Mutating a nanobody against a DUF2384 domain-containing protein

The starting design is a 125-residue nanobody (VHH) modelled against helices and loops of a DUF2384 domain-containing protein from Hyphomicrobiales. No binding measurements enter into what follows; every structure and every effect is predicted.

Target sequence: MTPDQIAALNRAISKLFNRWQVDDELGSRILALDAERYRTWRLGELNCPDDDLRLRLSLLLGIHVQLCTFFSKPERGYAWMAKPNDVFGESPLSMLSSGDLNVLVRLQAYLAAETQAPF

Starting nanobody: QVQLQESGGGLVQAGGSLRLSCAASGHTSPPRVMGWFRQAPGKEREFVGAIRWGLEIASYADSVKDRFTISRDNAKNTVYLEMNNLKPEDTAVYYCAATYRPPRRLSSEGSYAYWGQGTQVTVSS

Here is the predicted structure of the unmutated complex.
């Protein structure tokens, strides 16, 4: 990824966290960043994210894009992320709060499989 | 062993309403998709609608769109078909179907590994 693409990805996910109403504690867990690095990232000042962070950001964008293919109104996708979901035993956002990269991968893969099953 | 049990069928006057239920048992995971098909006498079985379990989004055949609603209760592993403004042409045996794998096409019978025995719905004019 180019520096411009990384910056755009950072801005996109930061904006998405606002839409998902992700507070700093949850956001730092989702990105596996300590509090100082998370605040730096939120300010747009974390200019060289490592491979793990770039992957997490890309997976989060993928989740949002996939939800937009199912929900014509983006707000329904935001609500789906926040509401308790008996299929997962908790809300998707709560599920991601573990900070476990594998949980993020499984959620994105779940939605990807749904987008490949047309009517 | 996965078993699907439909209930709620019966005789109803045209313009009336019925709600069908289908309970799934015998699988430790939730379904991926559950759906409803129907077969009228002398006709091939046709797709009615289906619900994507995790997203809770239903899709419908054009002939029943705006009259039928599919919902689910995950705690009971049960899918519902609420049928409103019923017409004589809705008379059929209604079958519940399920898959625990991502389907290729929601409207295709081949996407569903498990089937109920069916419940009769009769709409008199």
């Amino acid at each position: 990824m180019t520096p411009d693409q990384i910056a755009a990805l950072n801005r996109a996910i930061s904006k998405l966290f606002n839409r998902w109403q992700v507070d700093d504690e949850l956001g730092s867990r989702i990105l596996a960043l300590d509090a100082e690095r998370y605040r730096t990232w939120r300010l747009g000042e974390l200019n060289c994210p490592d491979d793990d962070l770039r992957l997490r950001l890309s997976l989060l964008l993928g989740i949002h894009v996939q939800l937009c293919t199912f929900f014509s109104k983006p707000e329904r996708g935001y609500a789906w992320m926040a509401k308790p979901n008996d299929v997962f035993g908790e809300s998707p956002l709560s599920m991601l709060s573990s900070g476990d990269l594998n949980v993020l991968v499984r959620l994105q893969a779940y939605l990807a499989a749904e987008t490949q099953a047309p009517f | 062993q996965v078993q699907l049990q439909e209930s709620g069928g019966g005789l109803v006057q045209a313009g009336g309403s019925l709600r069908l239920s289908c309970a799934a048992s015998g699988h430790t995971s939730p379904p991926r998709v559950m759906g409803w098909f129907r077969q009228a006498p002398g006709k091939e079985r046709e797709f009615v609608g289906a619900i994507r379990w995790g997203l809770e989004i239903a899709s419908y055949a054009d002939s029943v769109k705006d009259r039928f609603t599919i919902s689910r209760d995950n705690a009971k592993n049960t899918v519902y078909l609420e049928m409103n403004n019923l017409k004589p042409e809705d008379t059929a045996v209604y079958y519940c179907a399920a898959t625990y794998r991502p389907p290729r096409r929601l409207s295709s019978e081949g996407s569903y590994a498990y089937w109920g025995q069916g419940t009769q719905v009769t709409v008199s004019s």

Numbering runs sequentially along each chain, not by an antibody scheme. In the binder's CDR2 loop, L55 and I57 lie against an aromatic patch formed by target F70, F71 and W80. Binder R32 and R52 both form salt bridges with target E114, while CDR3 and binder F47 and S59 meet the target's tail, which ends at F119. Each mutant is made from the running best, initially this design, and compared with it.

Binder R32, in CDR1, rests against target Y110 and pairs with target E114. Will R32->L let the binder engage the target more strongly?

Prediction: No, less strongly. The mutant cannot be placed reliably on the target, so its contacts are unknown. Leucine may be too short or too nonpolar for a site beside a charged residue.

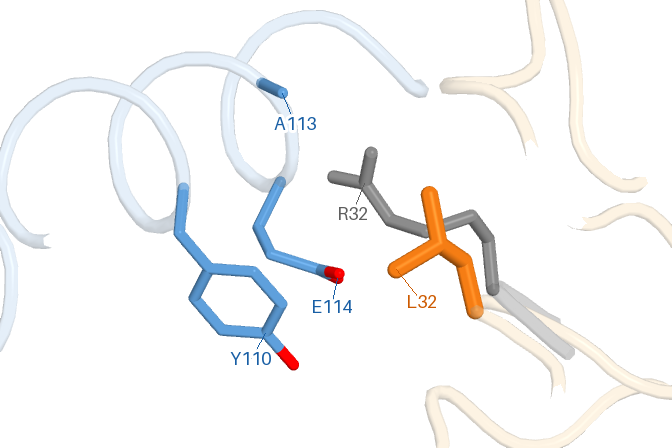
R32->L near target Y110, A113 and E114, with the old side chain in gray, the new one in orange and target residues in blue. Each close-up shows one of several predicted models, with close polar atoms joined by dashes; some don't hold up in repeat predictions, and the text doesn't count them.

Binder P103, in CDR3, sits against target A117. Does P103->A weaken binding?

Prediction: No, it strengthens it, and the mutation is carried forward. Alanine only grazes target A117, so added contact does not explain the gain. Removing one of two consecutive prolines may let the loop settle more comfortably along the target's tail.

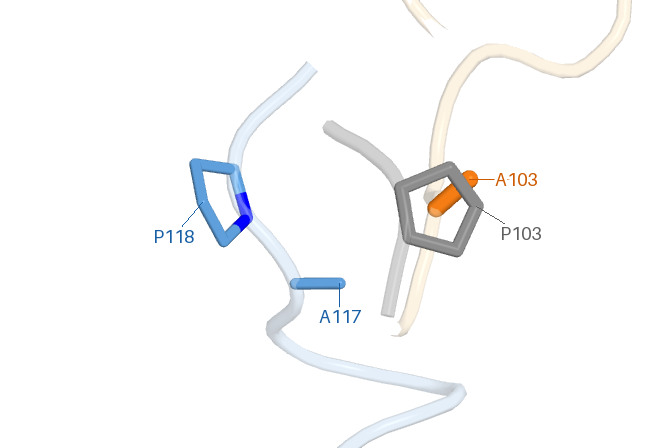
P103->A beside target A117 and P118.

Binder R52, in CDR2, touches target F70 and forms a salt bridge with target E114. Is the R52->I mutant an improvement over the running best for binding the target?

Prediction: No, it is a step backward. Isoleucine touches both residues but cannot pair with the charge. Binder L55 and I57 gain contacts, while others disappear, including a salt bridge from binder E56 to target K83. The extra packing probably fails to repay the lost charge pairs.

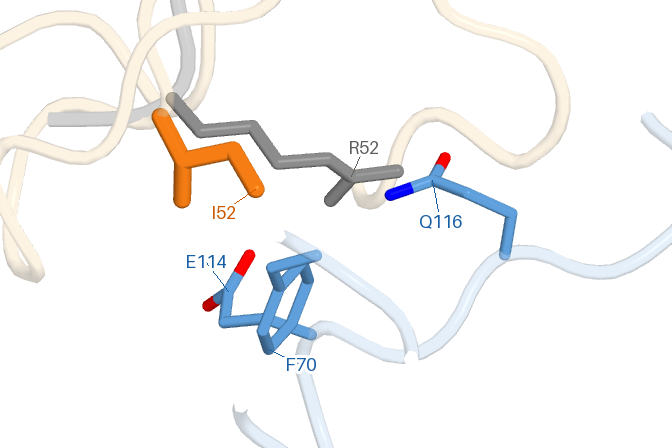
R52->I with target F70, E114 and Q116.

Binder L55, in CDR2, nestles among target F70, W80, L111 and E114. What does L55->Q do to affinity for the target?

Prediction: It lowers it sharply. No dependable bound arrangement emerges. The likely trouble is that glutamine's polar amide would have to shed water to enter a largely hydrophobic pocket.

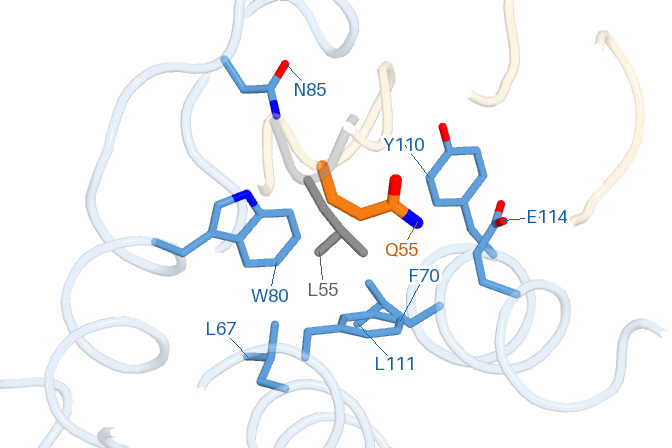
L55->Q among target residues including F70, W80, L111 and E114.

Binder G54, in CDR2, hydrogen-bonds through its backbone to target W80, N85 and Y110. Does the G54->P mutant bind the target less well than the running best?

Prediction: Yes, far less well. Its position on the target is uncertain. Proline lacks a backbone NH and restricts backbone angles, so it plausibly disrupts the shape and hydrogen bonding of this turn.

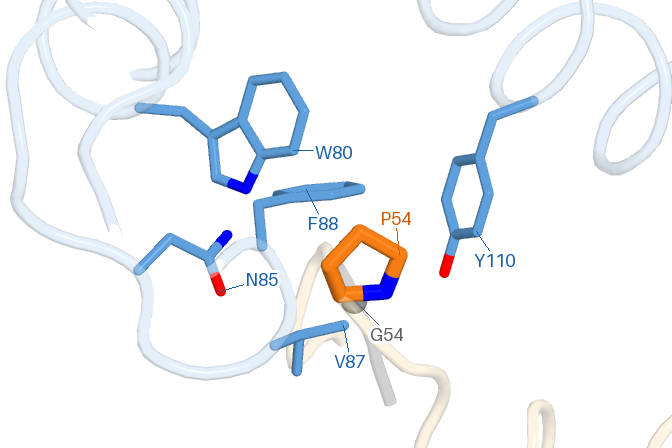
G54->P, laid onto the earlier design's pose, near target W80, N85 and Y110.

Binder R32 still lies against target Y110 and pairs with target E114. Will R32->Y let the binder engage the target more strongly?

Prediction: No, about as strongly, so arginine stays. Tyrosine keeps the Y110 contact without the salt bridge. Elsewhere, binder S107 gains packing against target F119, and binder N74 loses its packing against target D86. A long aromatic side chain with a polar tip can apparently stand in for arginine where leucine cannot.

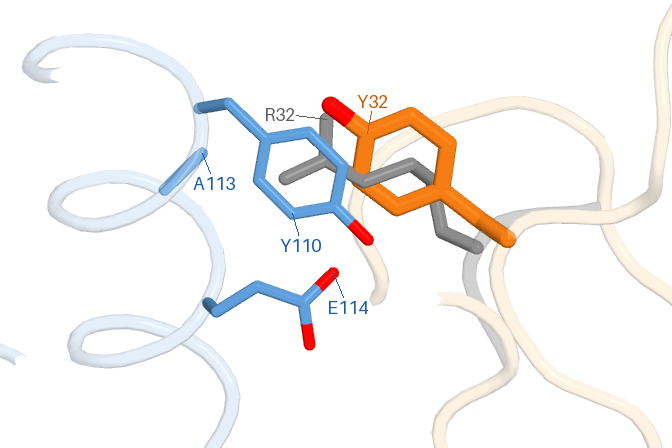
R32->Y near target Y110, A113 and E114.

Binder R104, in CDR3, makes only glancing contact with target A117 and P118. Does R104->Y weaken binding?

Prediction: Yes, severely. The mutant has no trustworthy placement, and arginine's sparse contacts do not explain so large a loss. Its charge or its influence on loop shape may matter.

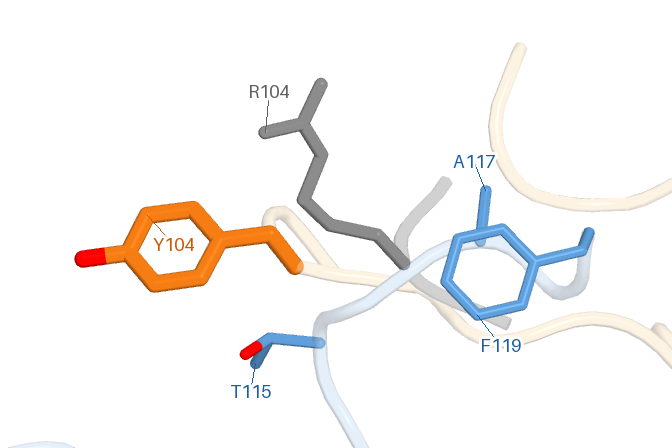
R104->Y with target T115, A117 and F119.

Binder P30, in CDR1, just brushes target V87. Is the P30->R mutant an improvement over the running best for binding the target?

Prediction: No, it is a setback. Arginine does form a salt bridge with target D86, but an exposed charge pair may be worth less than the rigidity proline gives the loop.

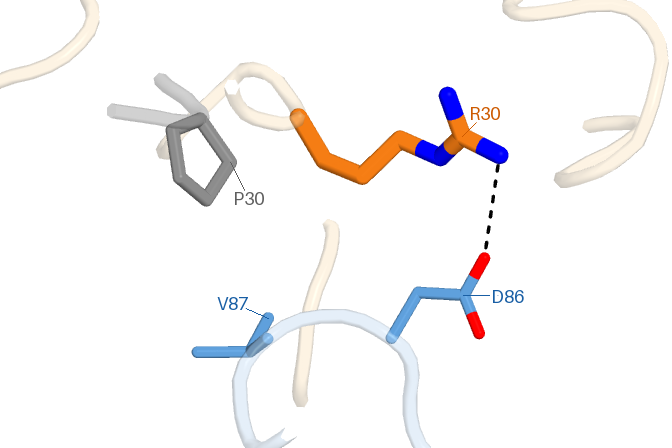
P30->R beside target D86 and V87.

The binder's own A113, in CDR3, has no lasting contact with the target. What does A113->D do to affinity?

Prediction: It raises it, and the mutation joins P103->A in the running best. Aspartate makes no lasting contact either, so the interface offers no direct explanation. An indirect effect on CDR3 shape or on overall charge is possible.

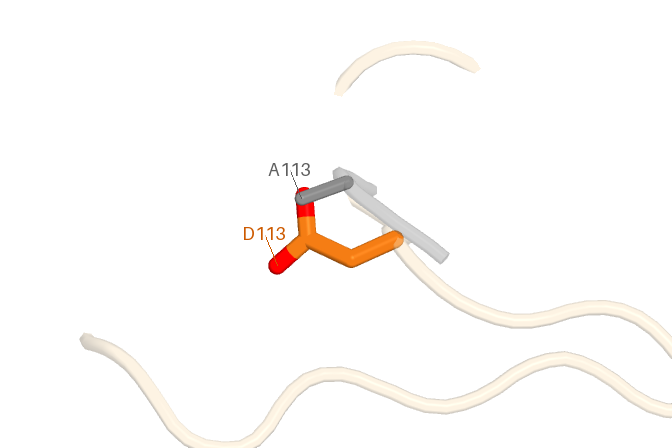
Binder A113->D, with no target residue close enough to be drawn.

In the updated running best, binder P30 rests against target D86. Does the P30->S mutant bind the target less well?

Prediction: Yes, much less well. Serine hardly reaches target D86, which also loses a hydrogen bond from binder W53 and a salt bridge from binder R72. Together with the arginine result, this suggests that proline helps hold the neighboring binder surface in shape.

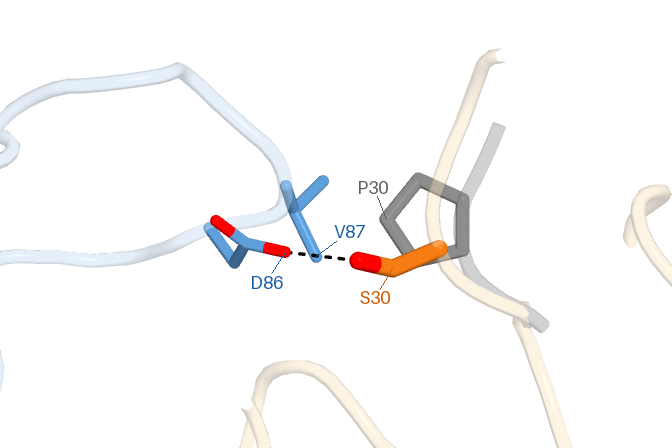
P30->S beside target D86 and V87.

With A113->D in place, binder R104 lightly touches target Q116, A117 and P118. Will R104->Y let this version of the binder engage the target more strongly?

Prediction: No, far less strongly. Once more the complex cannot be modelled with confidence. The same result in two backgrounds suggests that tyrosine suits this loop position poorly, though the contacts do not show why.

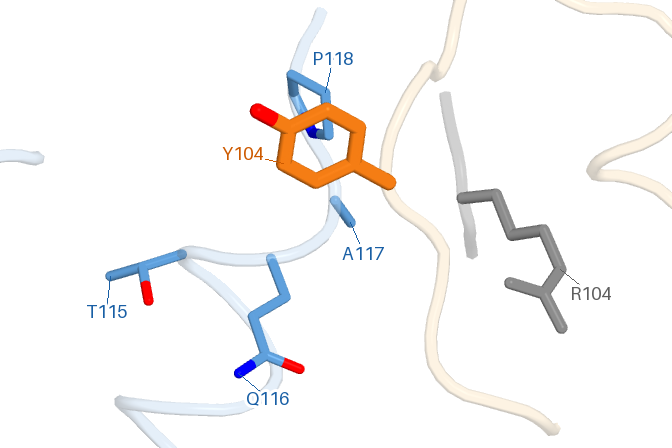
R104->Y, laid onto the earlier design's pose, near target T115, Q116, A117 and P118.

Binder P102, in CDR3, skims target A113. Does P102->D weaken binding?

Prediction: Yes, it does. Aspartate keeps the same faint contact. The cost may come from loosening the loop, or from setting a charge beside a methyl group that offers it no partner.

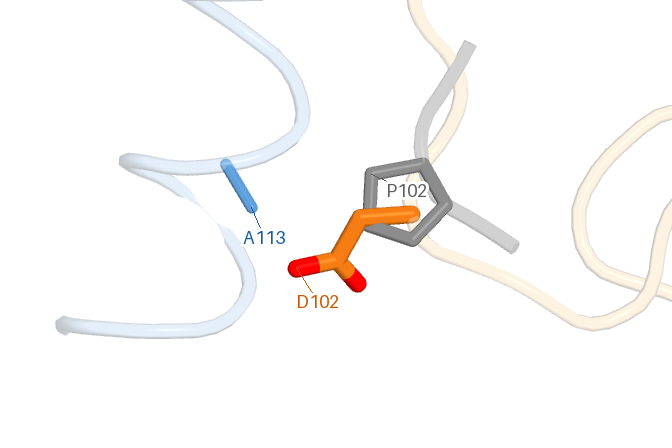
P102->D next to target A113.

Binder L55 now lies against target F70, F71, W80 and E114. Is the L55->M mutant an improvement over the running best for binding the target?

Prediction: No, it is a step backward. Methionine keeps the three aromatic contacts and trades target E114 for L111, while the salt bridge from binder R72 to target D86 disappears. The loss is milder than with glutamine, suggesting that the pocket needs a hydrophobic group and prefers leucine's branched shape to a flexible chain.

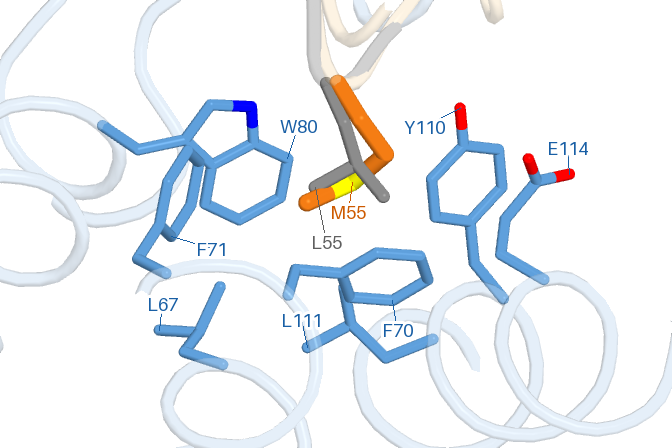
L55->M among target residues including F70, F71, W80 and L111.

Binder G54 currently makes backbone hydrogen bonds to target W80 and N85. What does G54->L do to affinity for the target?

Prediction: It raises it, and the mutation is kept. Leucine fits against target W80, V87, F88 and Y110 in place of those bonds. Binder L55 exchanges target F71 for L111, and target D86 gains a backbone hydrogen bond from binder N74 while losing contacts with binder P30 and W53. Leucine probably fills a hydrophobic hollow that glycine leaves empty, without proline's backbone restrictions.

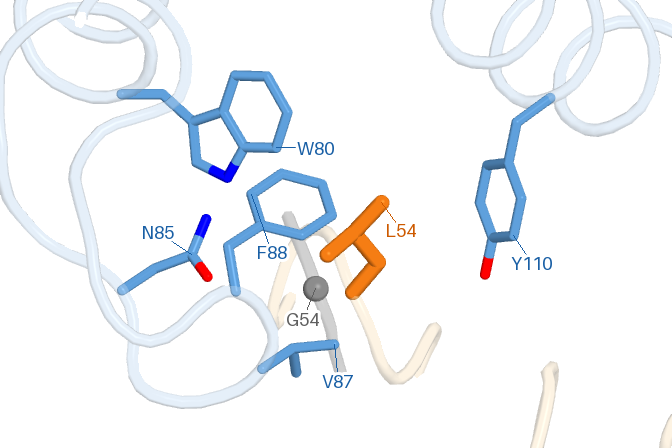
G54->L among target W80, N85, V87, F88 and Y110.

Binder R104 remains at the fringe of target Q116, A117 and P118. Does the R104->L mutant bind the target less well than the running best?

Prediction: Yes, less well. Leucine grazes the same three residues, so contacts do not account for the drop. Both leucine and tyrosine remove a positive charge, which may be what this position contributes.

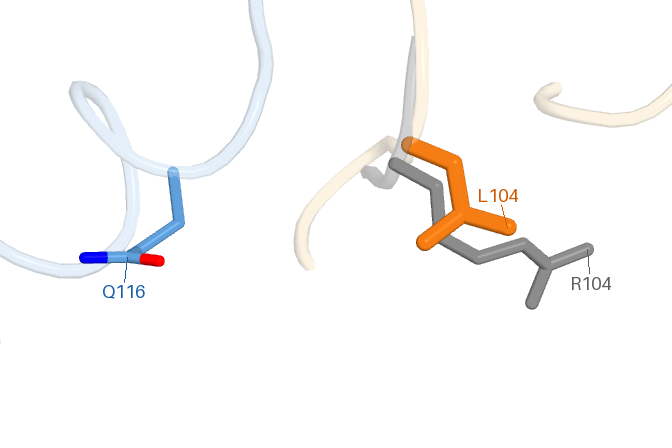
R104->L near target Q116.

The best design overall carries G54->L, P103->A and A113->D. It is predicted to bind far better than the starting design, and its interface is modelled with confidence.

Final nanobody: QVQLQESGGGLVQAGGSLRLSCAASGHTSPPRVMGWFRQAPGKEREFVGAIRWLLEIASYADSVKDRFTISRDNAKNTVYLEMNNLKPEDTAVYYCAATYRPARRLSSEGSYDYWGQGTQVTVSS

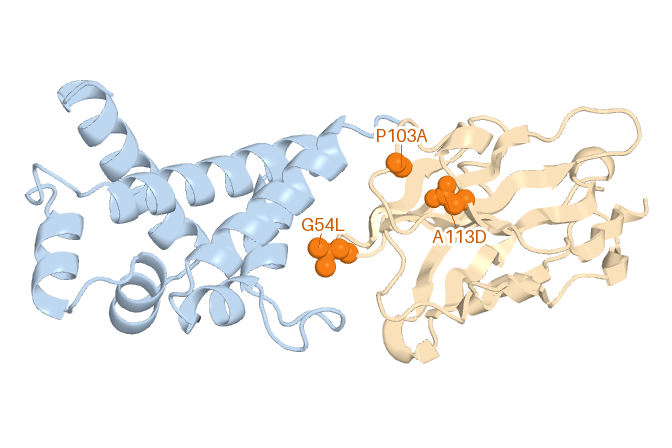
The whole final complex, with the target in pale blue, the binder in pale orange and the side chains from G54->L, P103->A and A113->D as orange spheres.

The predictions favor a hydrophobic CDR2 tip. Binder L54 covers target W80, V87, F88 and Y110, binder L55 meets target F70, W80 and L111, and binder I57 lies on target F70 and F71. Polar contacts surround this core: binder R32 and R52 pair with target E114, although tyrosine serves about as well at position 32, and binder framework residues R72 and N74 hold target D86.

Along the target's tail, binder R105 and L106 hydrogen-bond to the backbone, while binder F47, S59 and S107 surround target F119. The favored binder loops keep P30, P102 and R104 and take alanine at 103 and aspartate at 113, even though these positions touch the target little or not at all. In the binder, the predictions argue most strongly against proline at 54, polar glutamine at 55, serine at 30 and tyrosine at 104, and they also disfavor trading the arginines at 32, 52 or 104 for branched hydrophobic side chains.